The starting design is a 94-residue helical minibinder set against a bacterial polymerase beta nucleotidyltransferase domain-containing protein. All structures and binding outcomes here are predicted, and none is measured.

Target sequence: MIRDNVKLPDDVLTRIPSLVNSLAGAKDVAALYSFGSLAKNKLGPLSDLDFGILISPQVTKKECIDKQLELVGVFTESLKTEEVDLVFMNHAPLNIAFQILKTGKLLLCNDRRSLIDFRENVVRSYLDFCFIRDAFDSVFLKGIGYHG

Starting design: DNSEDDEDAALLRRLFIKILKGLATEEVLELIDKYKDEPGAKQVIDDFRNYIVDQLMEAVQLLAQGMSEDDAVAQIVGEAKAELRRMFEEAAAN

The two are predicted to dock like this:
């Protein structure tokens, strides 16, 4: 027997603002994104709800699995559906983290410094330090005639 | 190896170079020369490099929202000039 896909609740989009507000100021969540069909405004009845979560650096590796399970429960209970895909950006493959940052929509930022640091680390994972330093020194500093 | 990763790296390299070229103006040189002998000036320049690296993600997001590459670069360059001035002024005040 092939299982049918579960249809999203008709009112799921109206529940997202309340979910986001419930996470405002949460110590364990540094930032929250939507991505995929949700972020593109192309959500269909059989879509998954795709969210990217940046976990706070204060959450230890030992605590991380339990926190992730807790967050899955919070999202599924708040949105009244199991069709939620949470990507924990701290541990995601680089290309997935980059695509969420590139094309996702930022829904919540509790810790701006942690988000900035994460974004810099993702960019630096694509660009090596020597390229960054050499380009800055040659194209910018030397290019304007700076002799420091 | 994912060809999309190679394209993303190439985009980031191109944006970085374009932003740096847009910042390489006489106005910016004069700003740096004004503060170059102040304590902390070299740290400001290093911090500015890190700021530009972060702004690459802002540029990429602007492109994903439909902005042209030239317009995205111009916006980032304008914001970066203002930020550099603020960083120097803050360092000099301390």
């Amino acid at each position: 027997m092939i299982r049918d896909n579960v249809k999203l609740p008709d009112d799921v989009l109206t529940r997202i603002p309340s979910l986001v507000n419930s996470l405002a100021g949460a110590k364990d969540v540094a930032a929250l994104y939507s991505f995929g069909s949700l972020a593109k405004n192309k959500l269909g009845p059989l879509s998954d709800l795709d969210f990217g979560i940046l976990i706070s650096p204060q959450v230890t590796k030992k605590e991380c699995i339990d926190k992730q399970l807790e967050l899955v429960g919070v999202f599924t209970e708040s949105l009244k559906t199991e069709e939620v895909d949470l990507v924990f950006m701290n541990h995601a493959p680089l290309n997935i983290a980059f695509q969420i940052l590139k094309t996702g929509k930022l829904l919540l930022c509790n810790d701006r410094r942690s988000l900035i640091d994460f974004r810099e680390n993702v960019v630096r994972s694509y660009l090596d330090f020597c390229f960054i330093r050499d380009a800055f020194d040659s194209v910018f500093l030397k290019g304007i005639g700076y002799h420091g | 190896d994912n060809s999309e990763d190679d394209e993303d790296a190439a985009l980031l390299r191109r944006l970085f170079i374009k932003i740096l070229k847009g910042l390489a103006t006489e106005e910016v040189l004069e700003l740096i020369d004004k503060y170059k002998d102040e304590p902390g000036a070299k740290q400001v320049i290093d911090d500015f490099r890190n700021y530009i690296v972060d702004q690459l993600m802002e540029a990429v997001q602007l492109l994903a929202q439909g902005m042209s590459e030239d317009d995205a670069v111009a916006q980032i360059v304008g914001e970066a000039k203002a930020e550099l001035r603020r960083m120097f002024e803050e360092a000099a005040a301390n």

Three binder helices lie across a largely helical, aromatic-rich surface. Helix 1 runs from target Phe98 and Tyr126 past Phe131 to Phe140, and helix 2 meets target Phe140, Ile144 and Tyr146. Helix 3 crosses target Phe136, Ile132 and Val123 and reaches charged target residues including Lys102, Arg119 and Glu120. Each variant carries one or two swaps in the binder and is compared with the incumbent, the best design so far.

## Variant 1: positions 8 and 16

Modeled here are aspartate 8 to threonine and phenylalanine 16 to proline, which together appear to impair binding. In the incumbent, Asp8 forms a salt bridge with target Lys102, and Phe16 rests against target Phe131, Ile132 and Ala135. The variant cannot be placed reliably. Proline plausibly disrupts helix 1 while removing an aromatic contact, but neither swap is tested alone.

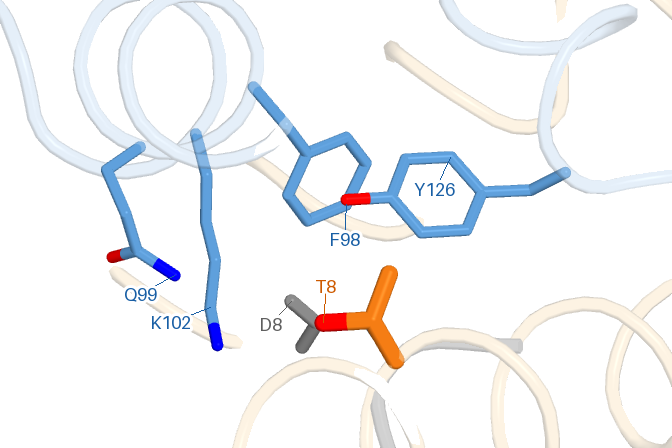
Aspartate 8 to threonine, with the old side chain gray, the new one orange, and target Phe98, Gln99, Lys102 and Tyr126 blue. Only one of the repeated predictions is pictured each time, with dashes for its possible hydrogen bonds; the discussion ignores those that don't recur across predictions.

## Variant 2: position 49

The arginine 49 to phenylalanine variant behaves as a compromised binder in the prediction. Binder Arg49 lies along target Ile132 and Phe136. A rigid ring may fit there less well than a flexible chain, although the variant's placement is too uncertain to tell.

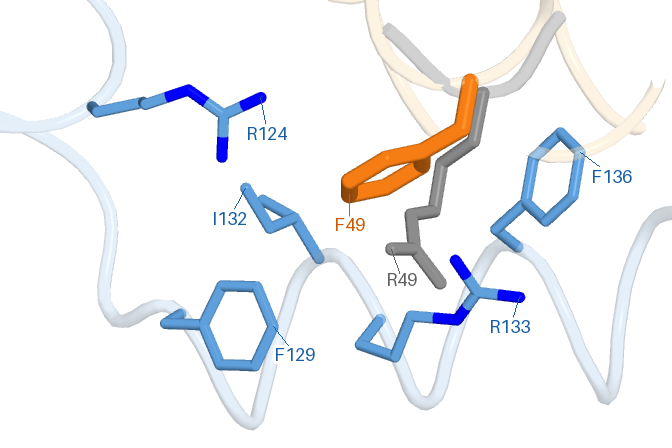
Arginine 49 to phenylalanine, near target Ile132, Arg133 and Phe136.

## Variant 3: position 60

With valine 60 to glutamate, predicted binding is greatly diminished. Binder Val60 sits against target Phe98 and Lys102, and no dependable pose emerges after the swap. The cost of burying a carboxylate beside the ring may outweigh any attraction to the lysine.

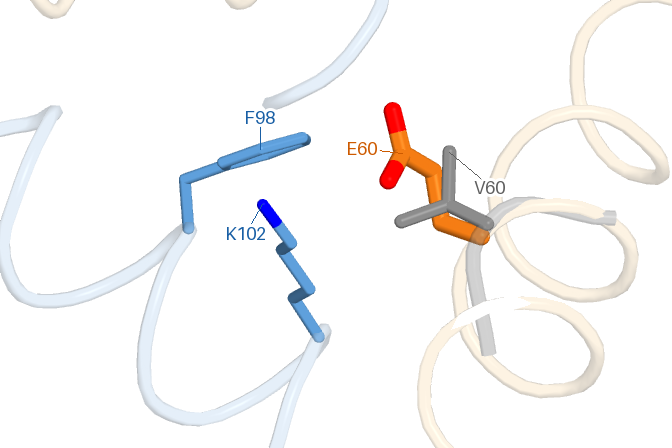
Valine 60 to glutamate, overlaid on the earlier design's pose beside target Phe98 and Lys102.

## Variant 4: positions 54 and 58

The variant combining aspartate 54 to arginine and glutamate 58 to aspartate is predicted to perform far better than the incumbent. Binder Asp54 pairs with target Arg119 but also lies close to the like charge of target Glu120. Arg54 gives up that pairing and rests against Glu120, while binder position 58 keeps its salt bridge to Arg119. Relief of charge repulsion is a reasonable explanation, although the swaps' contributions cannot be separated. Both are carried forward.

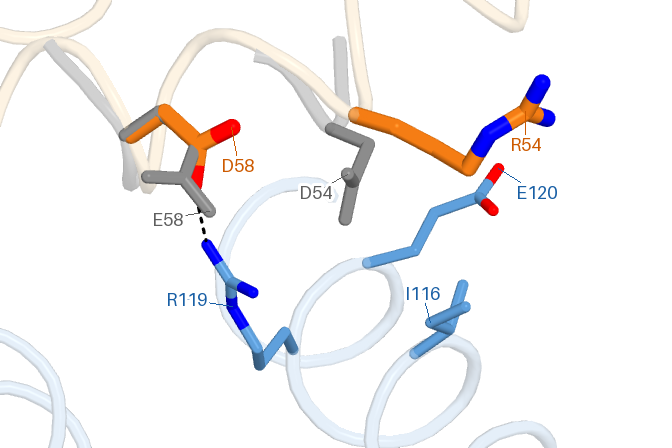
Aspartate 54 to arginine and glutamate 58 to aspartate, with target Ile116, Arg119 and Glu120.

## Variant 5: positions 57 and 78

Methionine 57 to leucine with glycine 78 to alanine is computed to give a much worse binder. Leu57 touches the same target residues as Met57, namely Phe98, Leu101, Arg119 and Val123, and binder position 78 makes no persistent target contact in either form. The contacts leave the loss unexplained. Branched leucine may fit poorly, or alanine may disturb the binder's own packing.

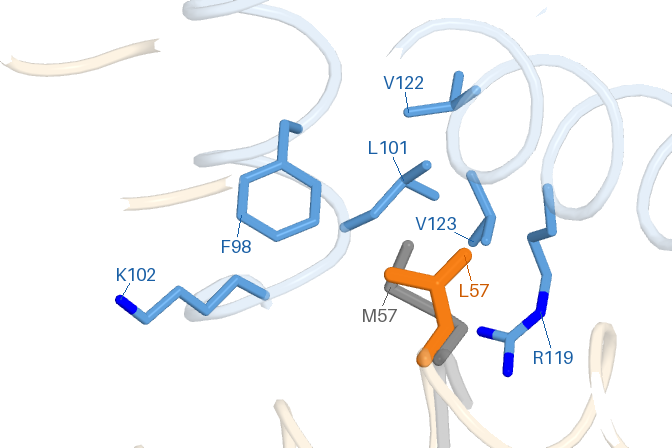
Methionine 57 to leucine, among target Phe98, Leu101, Arg119 and Val123.

## Variant 6: position 29

Leucine 29 to lysine is expected to benefit binding relative to the incumbent. Both side chains contact target Ile144, and binder Ile32 now reaches that residue too. Lysine's methylene groups presumably preserve the nonpolar contact while its charged tip faces solvent. The swap is carried forward.

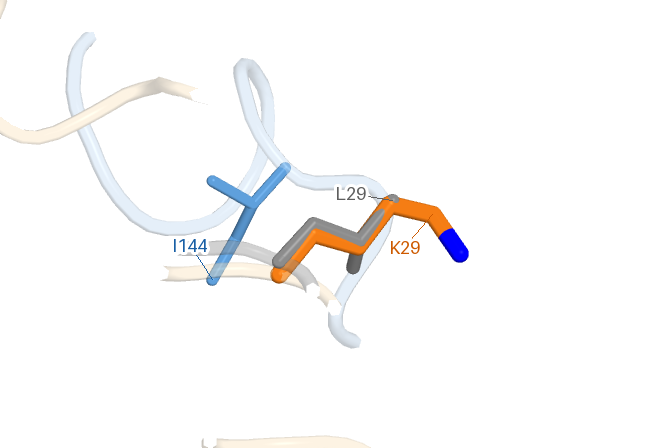
Leucine 29 to lysine, beside target Ile144.

## Variant 7: positions 9 and 28

Alanine 9 to valine and valine 28 to threonine are modeled together and appear to weaken binding. Binder Ala9 only grazes target Tyr126 and Leu127, whereas Val9 settles against Tyr126. Thr28 retains the contact with target Phe140. No clear cause is visible, though valine's lower helix propensity at position 9 or threonine's polarity at position 28 could contribute.

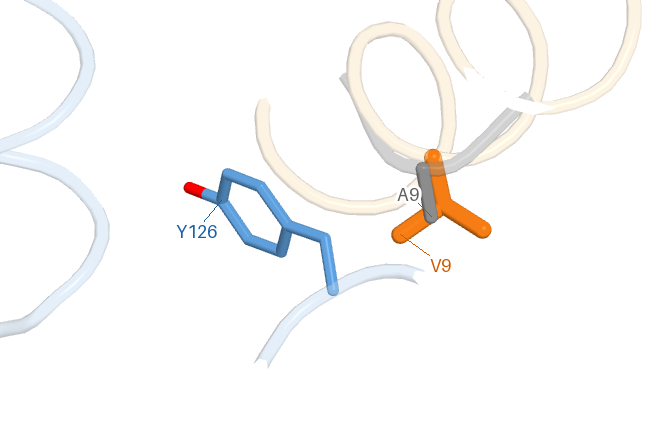
Alanine 9 to valine, beside target Tyr126.

## Variant 8: position 50

The asparagine 50 to tyrosine variant behaves as a poorer binder in the model. Binder Asn50 hydrogen-bonds to target Arg124, while Tyr50 merely brushes target Glu120, Arg124 and Phe129. The larger ring seems to surrender a specific polar interaction for little packing in return.

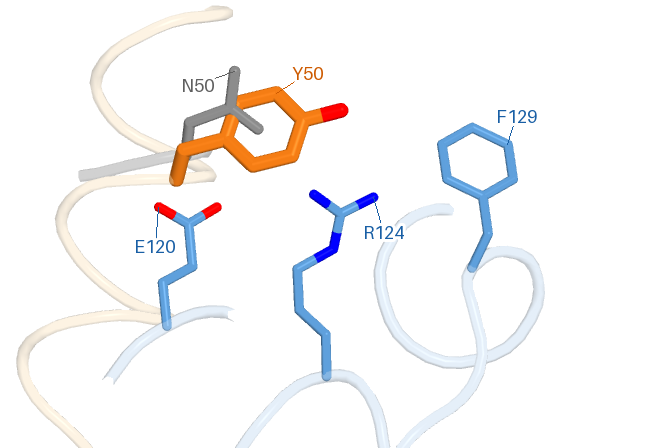
Asparagine 50 to tyrosine, with target Glu120, Arg124 and Phe129.

## Variant 9: position 13

With arginine 13 to alanine, predicted binding is essentially preserved. Ala13 still touches target Phe131 but loses the contact with target Leu127 and the salt bridge to target Asp128. The hydrogen bond from binder Asp5 to target Tyr126 also disappears. These interactions apparently add little net benefit, and the incumbent stays.

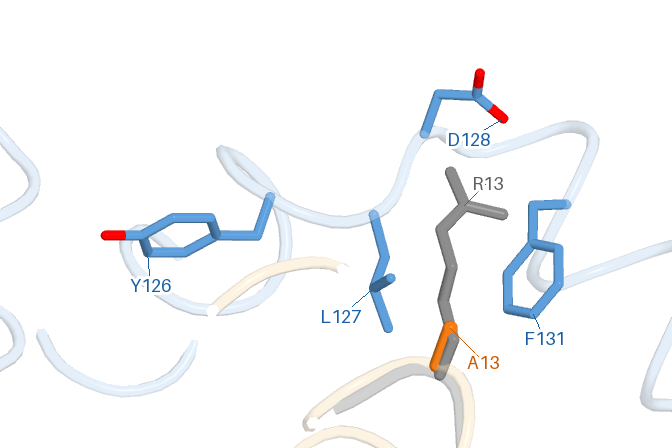
Arginine 13 to alanine, with target Tyr126, Leu127, Asp128 and Phe131.

## Variant 10: positions 32 and 57

The variant pairing isoleucine 32 to valine with methionine 57 to leucine is predicted to perform far worse than the incumbent. The shorter Val32 keeps target Ile144 and Tyr146 but no longer reaches Phe140, and binder Arg13 loses its salt bridge to target Asp128. Leu57 again retains methionine's partners. Two large losses sharing this swap suggest that the site prefers flexible, unbranched methionine, but each involves a second change.

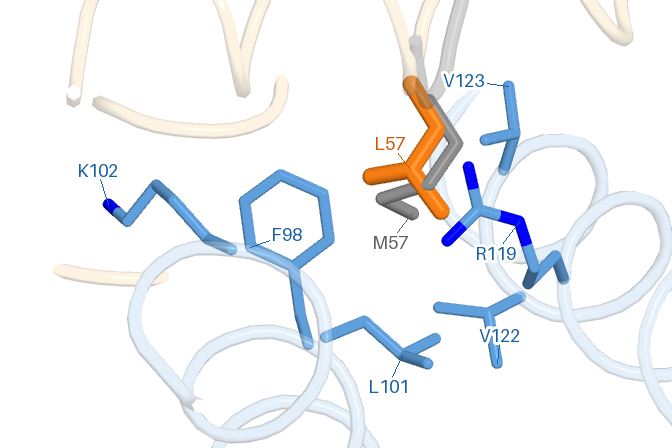
Methionine 57 to leucine, surrounded by target Phe98, Leu101, Arg119 and Val123.

## Variant 11: position 49

Arginine 49 to glutamate is computed to give a worse binder. Glu49 keeps the contacts with target Ile132 and Phe136 and adds a salt bridge to target Arg133, so the contacts do not account for the decline. Arginine ranks above both replacements tried here.

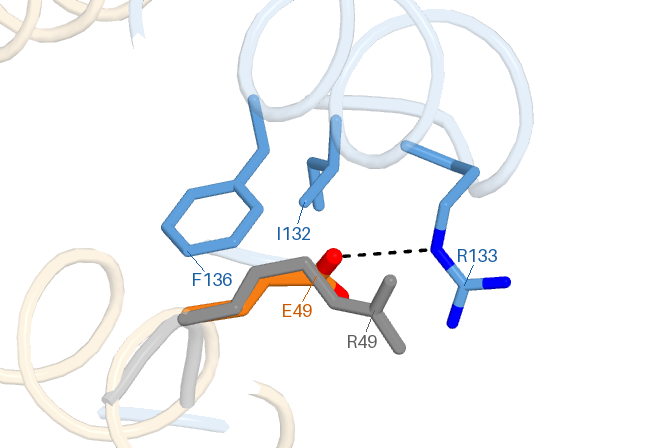
Arginine 49 to glutamate, with target Ile132, Arg133 and Phe136.

## Variant 12: position 91

Alanine 91 to methionine is expected to be neutral for binding. Neither side chain engages the target consistently from helix 4, which probably explains the tolerance. Binder Asp5 again loses its hydrogen bond to target Tyr126 without evident cost. The swap is not retained.

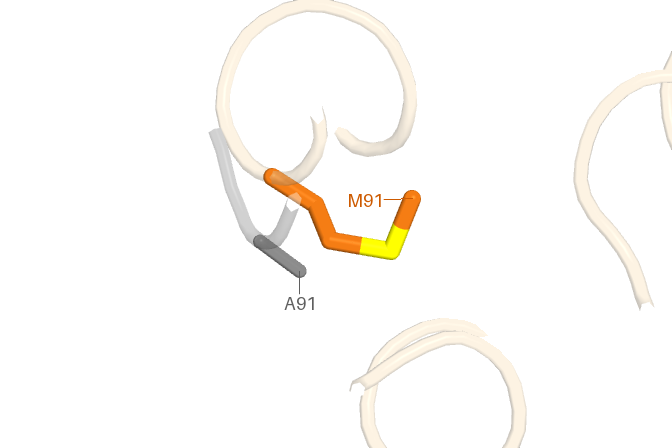
Alanine 91 to methionine, with no target residue near enough to draw.

## Variant 13: position 61

The swap modeled here is glutamine 61 to tyrosine, and it appears to impair binding. Binder Gln61 hydrogen-bonds to the backbone of target Leu101 and leans on target Lys102. Tyr61 makes only glancing contact with these and target Gly104, suggesting that its ring cannot reproduce the amide's geometry.

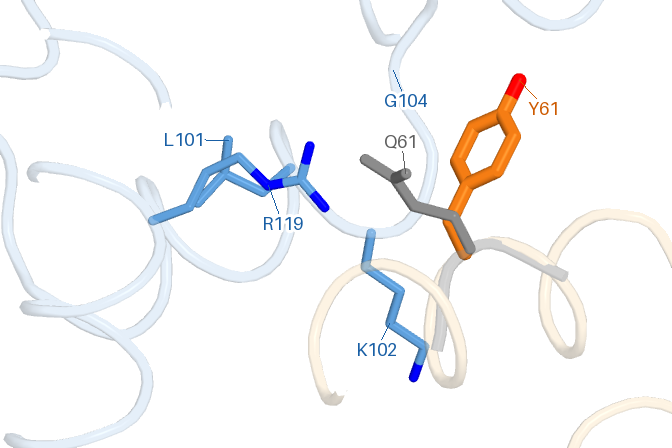
Glutamine 61 to tyrosine, near target Leu101, Lys102 and Gly104.

## Variant 14: position 8

The aspartate 8 to asparagine variant behaves as an improved binder in the prediction. Asn8 stays against target Phe98 and Tyr126, trading the salt bridge with target Lys102 for a hydrogen bond to Tyr126. Elsewhere, binder Glu4 gains a hydrogen bond to target Asn95, and binder Arg13 loses its pairing with target Asp128. A neutral amide may be easier than a carboxylate to accommodate against aromatic rings. The swap is carried forward.

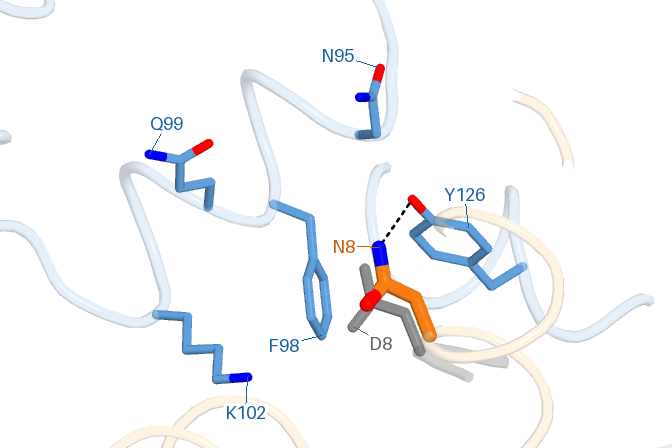
Aspartate 8 to asparagine, with target Asn95, Phe98, Lys102 and Tyr126.

## Variant 15: position 28

With valine 28 to arginine, predicted binding is about unchanged. Both residues lie against target Phe140, so arginine's aliphatic stem can presumably stand in for valine. The incumbent keeps Val28.

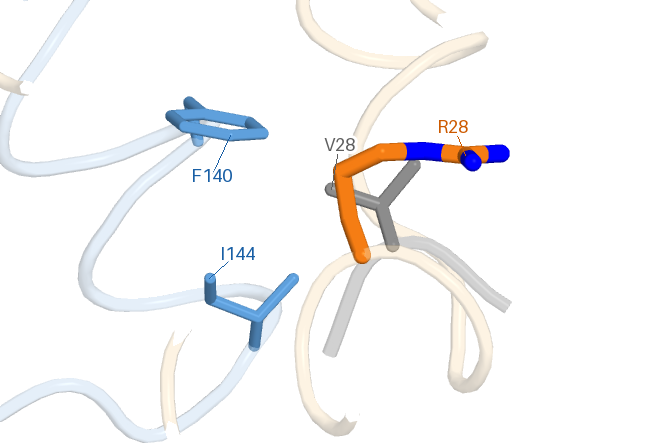
Valine 28 to arginine, beside target Phe140 and Ile144.

## Final design and target preferences

The best design is variant 14, which combines aspartate 8 to asparagine, leucine 29 to lysine, aspartate 54 to arginine and glutamate 58 to aspartate. It is predicted to bind far better than the starting design, with a confidently modeled interface.

Final design: DNSEDDENAALLRRLFIKILKGLATEEVKELIDKYKDEPGAKQVIDDFRNYIVRQLMDAVQLLAQGMSEDDAVAQIVGEAKAELRRMFEEAAAN

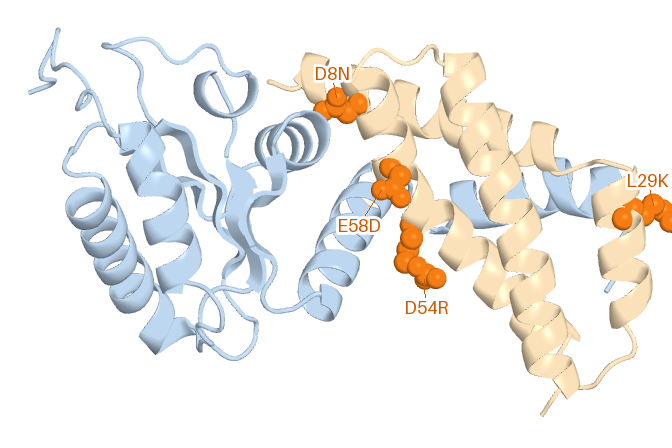
The final complex, with the target pale blue, the binder pale orange and side chains that differ from the start as orange spheres.

The predictions favor a broad hydrophobic face. Binder Leu12, Phe16, Leu20, Ile32, Ile45 and Phe48 cover the target's aromatic stretch from Tyr126 to Tyr146, although none is varied alone. Near target Phe98, they favor valine at binder position 60 and, judging from paired swaps, methionine at 57.

Among the binder's polar positions, they favor amides at 8, 50 and 61, which hydrogen-bond to target Tyr126, Arg124 and the Leu101 backbone, respectively. Arginine at 54 together with aspartate at 58 complements target Glu120 and Arg119. Long, basic side chains suit binder positions 29 and 49, while positions 13, 28 and 91 tolerate the single swaps tried.

The predictions argue against glutamate at binder position 60, phenylalanine or glutamate at 49, and tyrosine at 50 or 61. With less certainty, they also disfavor proline at 16 and leucine at 57. A salt bridge alone is a poor guide on this surface, where predicted binding can fall as one is gained and rise as one is lost.